The target is the carrier domain of nonribosomal peptide synthetase 13 from Aspergillus fumigatus.

Target sequence: PPSTPKEATIRSLYSNVLNLPIDLIGMDDTFLRLGGDSLQAIRLVAAARAAGLILQAKDILSSQSTLAEQSKRAGLIQ

Starting antibody Fv, numbered sequentially along each chain: VH: QVQLQQPGAELVKPGASVKLSCKASGYTSTPIFIHWVKQRPGRGLEWIGRILLEYGIIKYNEKFKSKATLTVDKPSSTAYMQLSSLTSEDSAVYYCARRRLGGAIILDYWGQGTTLTVSS VL: QAVVTQESALTTSPGETVTLTCRSSTGAITEGQFTNWVQEKPDHLFTGLIGGTSNRVPGVPARFSGSLIGDKAALTITGAQTEDEAIYFCALNFNNHWVFGGGTKLTVL

Predicted structure:
Amino acid sequence: PPSTPKEATIRSLYSNVLNLPIDLIGMDDTFLRLGGDSLQAIRLVAAARAAGLILQAKDILSSQSTLAEQSKRAGLIQ
Amino acid sequence: QVQLQQPGAELVKPGASVKLSCKASGYTSTPIFIHWVKQRPGRGLEWIGRILLEYGIIKYNEKFKSKATLTVDKPSSTAYMQLSSLTSEDSAVYYCARRRLGGAIILDYWGQGTTLTVSS
Amino acid sequence: QAVVTQESALTTSPGETVTLTCRSSTGAITEGQFTNWVQEKPDHLFTGLIGGTSNRVPGVPARFSGSLIGDKAALTITGAQTEDEAIYFCALNFNNHWVFGGGTKLTVL
Repeated sequence: PPSTPKEATIRSLYSNVLNLPIDLIGMDDTFLRLGGDSLQAIRLVAAARAAGLILQAKDILSSQSTLAEQSKRAGLIQ
Repeated sequence: QVQLQQPGAELVKPGASVKLSCKASGYTSTPIFIHWVKQRPGRGLEWIGRILLEYGIIKYNEKFKSKATLTVDKPSSTAYMQLSSLTSEDSAVYYCARRRLGGAIILDYWGQGTTLTVSS
Repeated sequence: QAVVTQESALTTSPGETVTLTCRSSTGAITEGQFTNWVQEKPDHLFTGLIGGTSNRVPGVPARFSGSLIGDKAALTITGAQTEDEAIYFCALNFNNHWVFGGGTKLTVL
């Protein structure tokens, strides 16, 4: 269900960090609802940076911030 | 109709280990977390940890990390909690409760609990 | 570690509205703690009532509602019934870690 390359990249990063099959991760899921915690959020930020994306741990841990919304806010490393 | 089935009671000796079961039944299209909770008389409830039934992915309360080991048997839809080096402090009722992966953060269905008595 | 505090006991009468509260030592309770309310009836019968502050579990009577009031989470029973006599626990989620309150014994006379 990803509609953009950023969404697809973040979905893959979620899958790796949370150790969840990628098919279980939807664009309307939040990191917390998928069982994620603050340590995993830090790992997600680091993995995103390596993939050329800037994510904020505070946004990732927000109770209302979906993967799709995080994708919209994600910065690019030039 | 989702149900969590637990044995009613276990009697064990100090120093031994016990493996408590929680069998999930009923229709579900979404993977579920099974949460484990300890209740001692007059002491309220303590969260022990949870495990994703279909994939074995675990989070523990650090207080219980050296006491409890969570596992699953995917074919039988059964979650297990092993308690080791039992003492009288482990005598309690132990519940399992569920939450759907990705769903609202609600512990909606609870097992009937297993009363563990540690006695010599 | 967070301490979650509830009234130890409350008494109400059939038909009355009663509100149970839940307070956290960490500060104000927000939607970010996903407050759950769980009912314990005799013989260790636990039923989830509400989670995510206000979302009723399917099958739970509409007289049960959840909310945030000031710094606390609240469970309101509008038109209490005699079968509502039970112990009610609130549970707060901190970083996917659950902390339970001590429980409120509700008596309906």

None of these binders has been made or assayed, so all structures and binding effects are predictions.

The model says light N93L, in CDR-L3, weakens the interface. Neither asparagine nor leucine holds a steady contact with the target here. Heavy I57 loses its packing on target L20, and light N96 moves from target G35 to D37, so the cost may be indirect. The starting design remains the parent sequence.

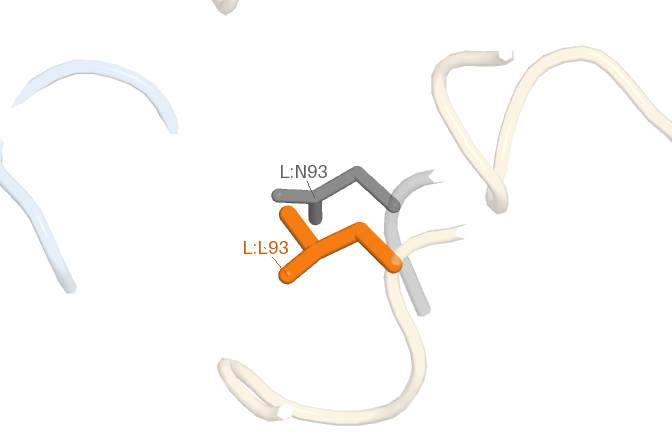
Light N93L, with the old side chain gray and the new one orange; target residues, blue in the close-ups, are too distant to appear here. Only one of the repeated predictions is pictured each time, with dashes for its possible hydrogen bonds; the discussion ignores those that don't recur across predictions.

Heavy R99H/L101W/G103D, all in CDR-H3, probably impairs binding severely. In the parent sequence, heavy R99 hydrogen-bonds to the backbone of target R33, heavy L101 rests against target L24 and L34, and heavy G103 only grazes target R33. The variant cannot be placed on the target with confidence. Shorter reach at 99, extra bulk at 101 and a new charge at 103 could each contribute, and all three are dropped.

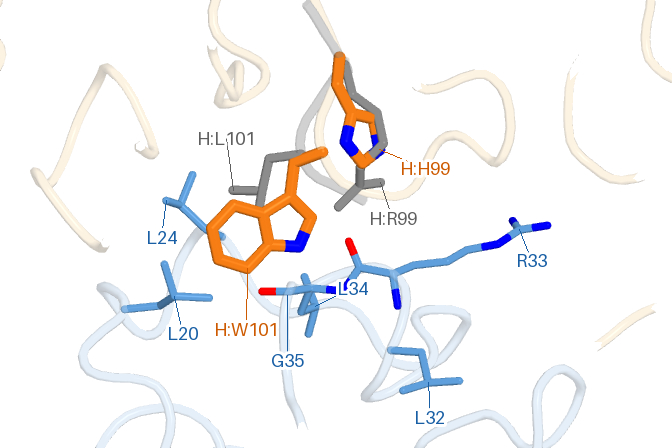
Heavy R99H and L101W laid onto the earlier pose, with target L20, L24, L32, R33, L34 and G35.

With heavy R99W alone, predicted binding weakens sharply, and again no reliable pose emerges. The arginine's long, flexible side chain presumably delivers a hydrogen-bond donor to the backbone carbonyl of target R33, which a rigid indole would struggle to reproduce. Changing this position is enough to undo the modelled complex, and R99 stays.

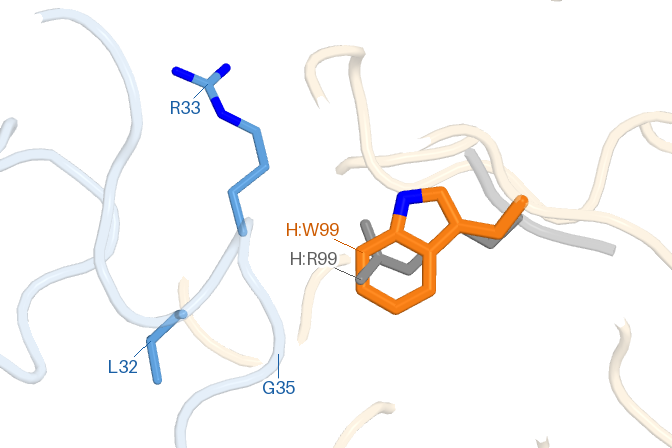
Heavy R99W beside target L32, R33 and G35.

Predicted binding by the light F34Q variant resembles that of the parent sequence. In CDR-L1, the phenylalanine lies against target L32 and S63, whereas the glutamine hydrogen-bonds to S63. Light N96 also loses its packing on target G35. The polar contact seems to offset the lost aromatic surface, and the parent sequence is unchanged.

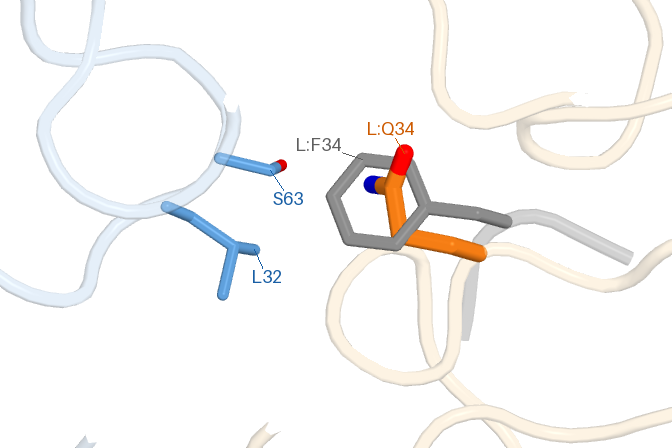
Light F34Q with target L32 and S63.

The model says heavy I105W leaves the interface about as strong as before. Like the isoleucine, the tryptophan sits against target L32 and R33 from CDR-H3. The larger side chain fits in this background but finds no new partner, which may be why it brings no gain. I105 is retained.

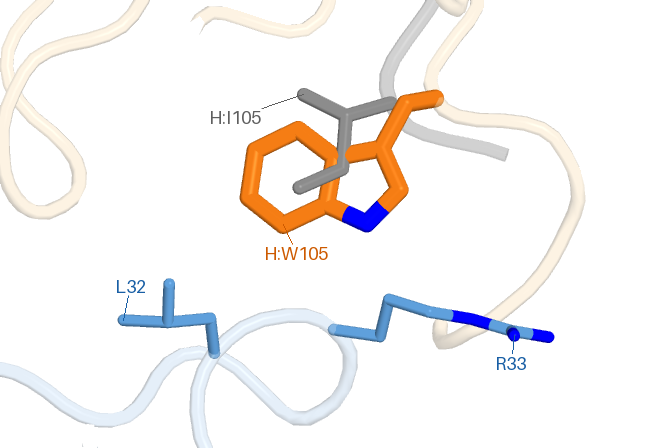
Heavy I105W with target L32 and R33.

Heavy P31Q probably does major damage to binding. The CDR-H1 proline packs against target L24, and with glutamine the complex has no dependable pose. Proline offers a compact nonpolar surface and restricts the backbone, so a flexible polar replacement may cost both the leucine contact and the shape of the loop. P31 stays.

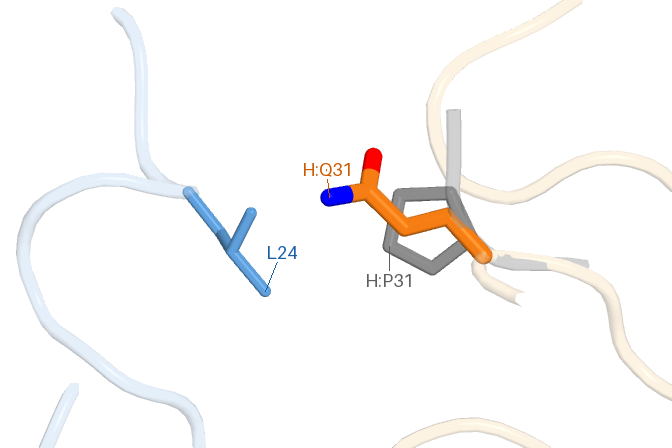
Heavy P31Q beside target L24.

With heavy A104I and light F34Q/N93L together, predicted binding improves. Heavy I104 only brushes target R33, as the alanine did. Light Q34 now packs on target L32, without the phenylalanine's contact to S63, and light L93 comes just within reach of L32. Light N96 loses its packing on target G35.

These small changes do not explain the gain. On their own, F34Q is neutral and N93L unfavorable, but A104I has no separate test, so it cannot be told apart from a cooperative effect. The triple variant becomes the parent sequence.

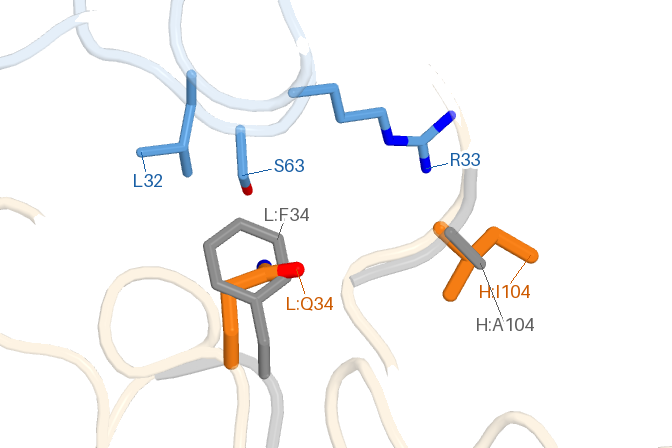
Heavy A104I and light F34Q with target L32, R33 and S63.

Binding by the light N95D variant is predicted to surpass that of the parent sequence. The CDR-L3 asparagine hydrogen-bonds to the backbone and side chain of target S38 and packs on D37 and S38. Aspartate preserves the S38 interactions while giving up the packing on D37. Its carboxylate is similar in size to the amide but a stronger acceptor, which plausibly suits the serine's backbone NH and hydroxyl. N95D is carried forward.

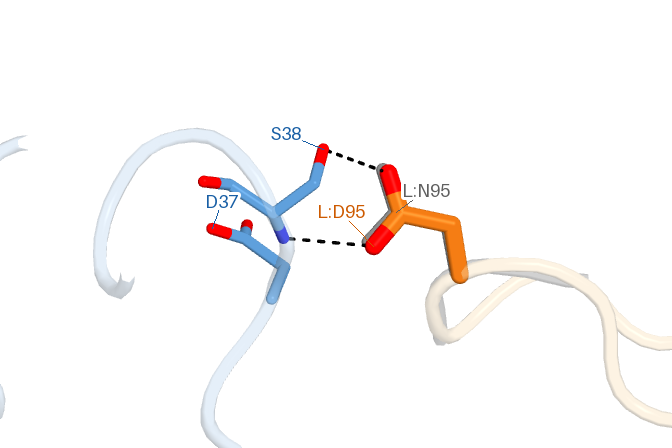
Light N95D with target D37 and S38.

The model says heavy L101S greatly weakens the interface. In the current parent sequence, this leucine nestles against target L20 and L34, while the serine variant yields no trustworthy pose. A small hydroxyl side chain is likely a poor cover for these leucines. The earlier variant containing L101W also fared badly, though its other substitutions cloud the comparison. L101 is kept.

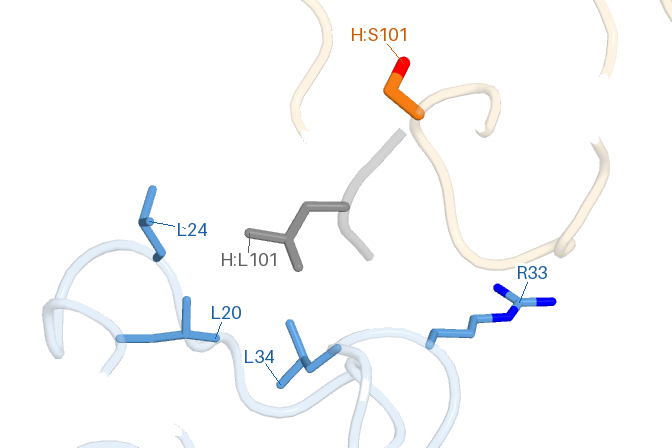
Heavy L101S laid onto the earlier pose, with target L20, L24, R33 and L34.

Light D95K probably impairs binding heavily. The aspartate's hydrogen bonds to target S38 vanish, and the lysine hardly reaches D37 or S38, forming no salt bridge despite the nearby acid. Light N96 loses its hydrogen bond to the backbone of target G36. Heavy I57 shifts from target N19 to L20, and heavy K59 gains hydrogen bonds to target Q40 and the G35 backbone, evidently without compensating. Position 95 appears to need a short acceptor, and D95 stays.

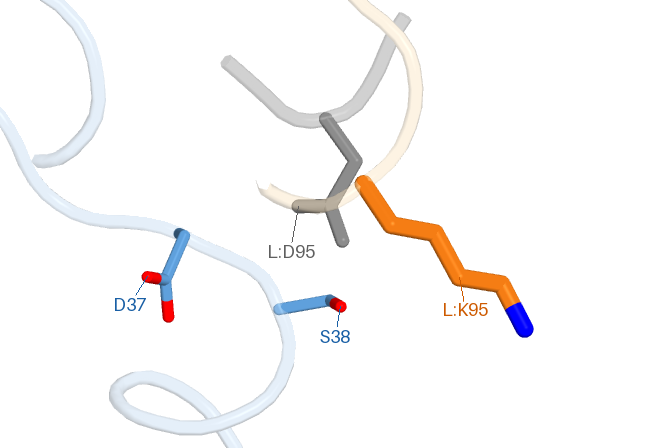
Light D95K with target D37 and S38.

With light Q33N, binding is predicted to improve. Neither side chain at this CDR-L1 position makes a lasting contact with the target, so the contacts offer no explanation. The shorter amide might influence the loop that presents light Q34, but that is conjecture. Q33N joins the parent sequence.

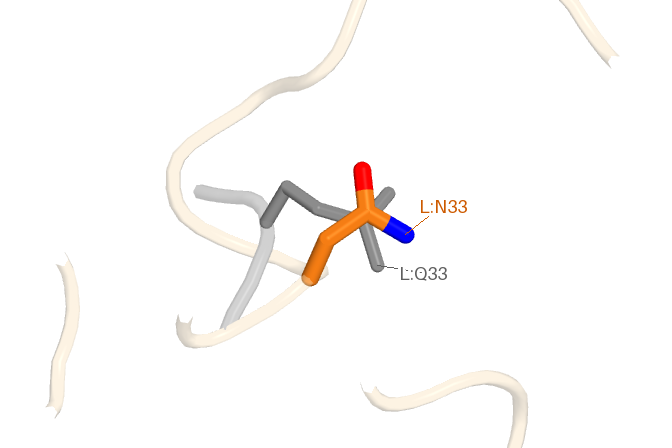
Light Q33N, with no target residue near enough to be drawn.

Modelled binding by the heavy G102M variant falls far behind that of the parent sequence. The CDR-H3 glycine makes a backbone-to-backbone hydrogen bond with target R33, whereas methionine merely skims D29 and R33. Heavy L101 loses target L20, and light N96 loses D37. New packing by heavy I57, light L93 and light D95, on target L20, L32 and D37 respectively, does not make up for it. Having no side chain probably lets the loop approach closely enough for the backbones to pair, and G102 is retained.

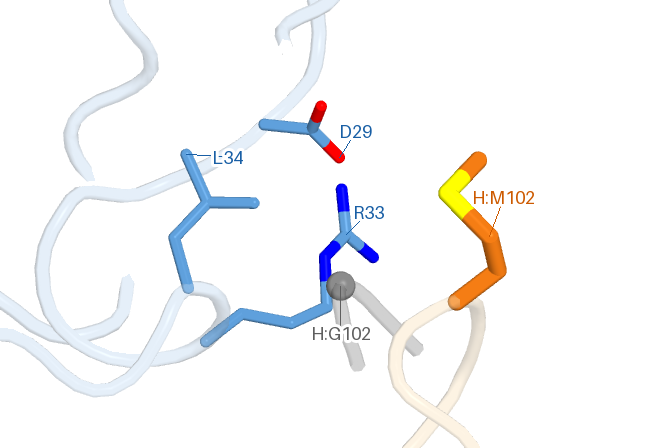
Heavy G102M with target D29, R33 and L34.

The model says heavy I105F weakens the interface substantially. The pose shifts, and the phenylalanine lies on target G35 instead of L32 and R33. Heavy R50 loses its hydrogen bond to the G35 backbone, and heavy K59 its salt bridge to target D37. Heavy I57 slides from target N19 to P21, heavy F33 meets L20, and heavy Y55 hydrogen-bonds to D23.

Bulk alone is an unlikely cause, since tryptophan is tolerated here, albeit in an earlier background. What seems to matter is keeping the contact with target L32 and R33. I105 stays.

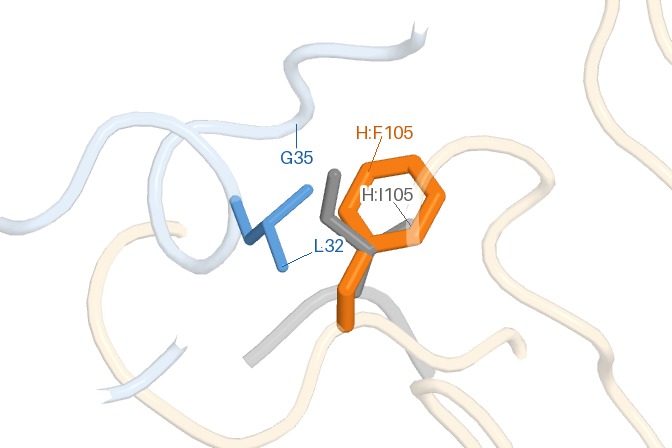
Heavy I105F with target L32 and G35, the old binder laid onto the new pose.

Heavy I105G probably costs a great deal of binding. Glycine leaves no stable contact where isoleucine met target L32 and R33, and the pose shifts. Again the heavy R50 hydrogen bond and heavy K59 salt bridge disappear, and heavy I57 moves from target N19 to P21. Light G32 and Q34 form new hydrogen bonds to the backbones of target S38 and L32, respectively. Packing at 105 appears to hold the antibody in register, so the isoleucine is kept.

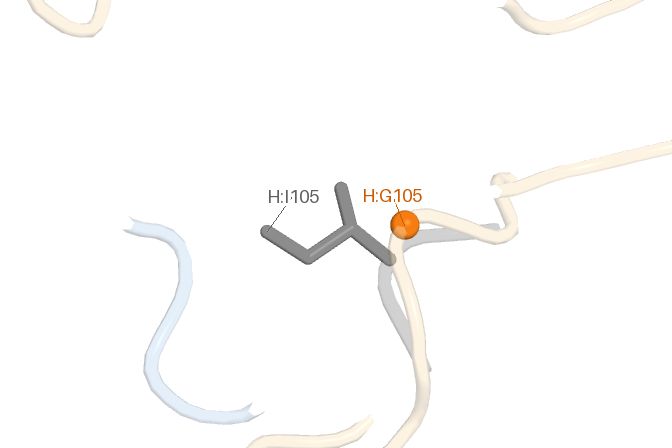
Heavy I105G, the old binder laid onto the new pose, with no target residue close enough to show.

With light N96E, predicted binding weakens. The CDR-L3 asparagine hydrogen-bonds to the backbone of target G36 and packs on D37. Glutamate packs on G35 and D37 but loses the hydrogen bond, while light D95 also comes against D37. The likely costs are the missing amide donor and another negative charge beside the target's aspartate. N96 remains.

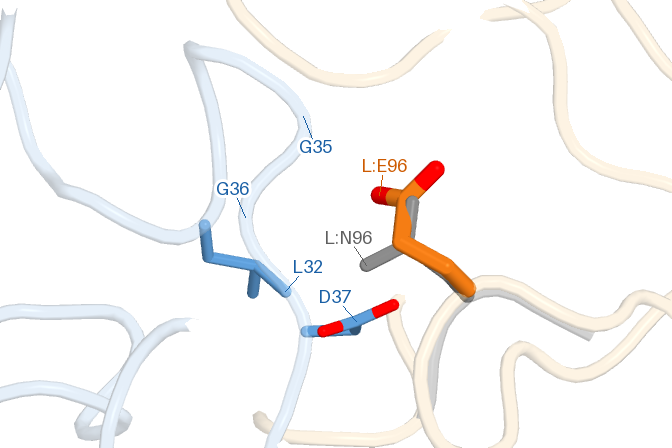
Light N96E with target L32, G35, G36 and D37.

Binding by the variant combining heavy L52I/I57G and light L93A is predicted to trail the parent sequence by a wide margin. In CDR-H2, position 52 only just meets target L20 with either side chain, while I57G removes the packing on target N19. Light L93A gives up a marginal contact with target L32. Heavy I105 and light Q34 also lose L32, and light D95 replaces light N96 against target D37. Trimming side chains may loosen both sides of the interface, but no single substitution can be blamed, and none is kept.

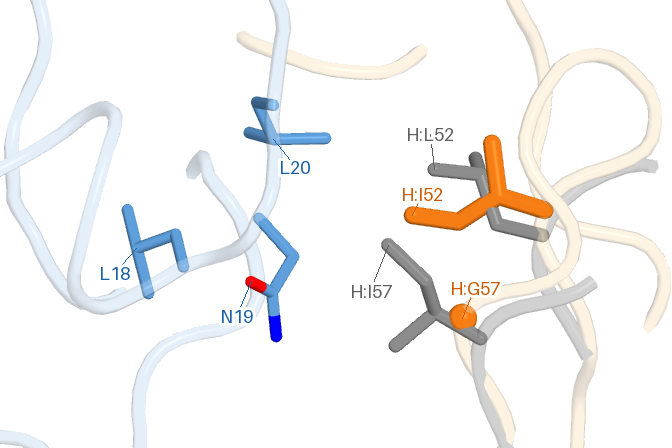
Heavy L52I and I57G with target L18, N19 and L20.

The best design overall carries heavy A104I and light Q33N/F34Q/N93L/N95D. It is predicted to bind far better than the starting design, with a confidently modelled interface.

Final sequence: VH: QVQLQQPGAELVKPGASVKLSCKASGYTSTPIFIHWVKQRPGRGLEWIGRILLEYGIIKYNEKFKSKATLTVDKPSSTAYMQLSSLTSEDSAVYYCARRRLGGIIILDYWGQGTTLTVSS VL: QAVVTQESALTTSPGETVTLTCRSSTGAITEGNQTNWVQEKPDHLFTGLIGGTSNRVPGVPARFSGSLIGDKAALTITGAQTEDEAIYFCALLFDNHWVFGGGTKLTVL

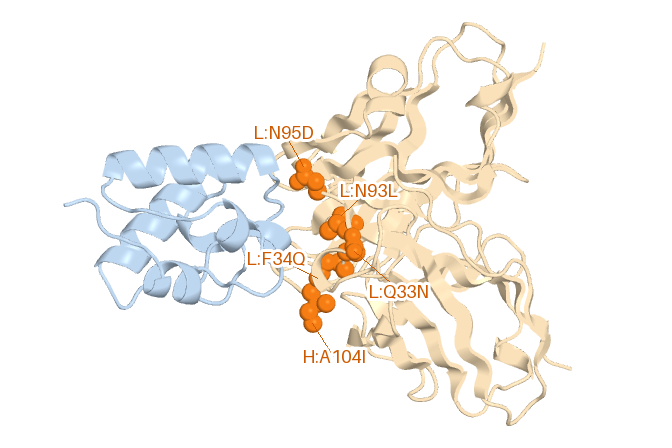
The final complex, with the target pale blue, the binder pale orange and side chains that differ from the start as orange spheres.

The predictions favor a binder that covers the target's leucines and hydrogen-bonds along the stretch from R33 to S38. Nonpolar cover comes from leucine at heavy 101 against target L20, L24 and L34, proline at heavy 31 against L24, and isoleucine at heavy 105 against L32 and R33. Heavy Y55 on target P21 and L24, heavy I57 on N19 and light Q34 on L32 extend that surface.

For the polar contacts, the predictions favor arginine at heavy 99 and glycine at heavy 102 for the target R33 backbone, an amide at light 96 for the G36 backbone, and a short acceptor at light 95 for S38, preferably aspartate. Heavy R50 and K59, never varied, engage the target G35 backbone and D37. Heavy I104 and light L93 are supported only in combination with light Q34, and light N33 helps without a direct contact.

The modelled results argue against polar replacements at heavy 31 or 101, tryptophan at heavy 99, bulk at heavy 102, and phenylalanine or glycine at heavy 105. On the light chain, they disfavor lysine at 95 and glutamate at 96.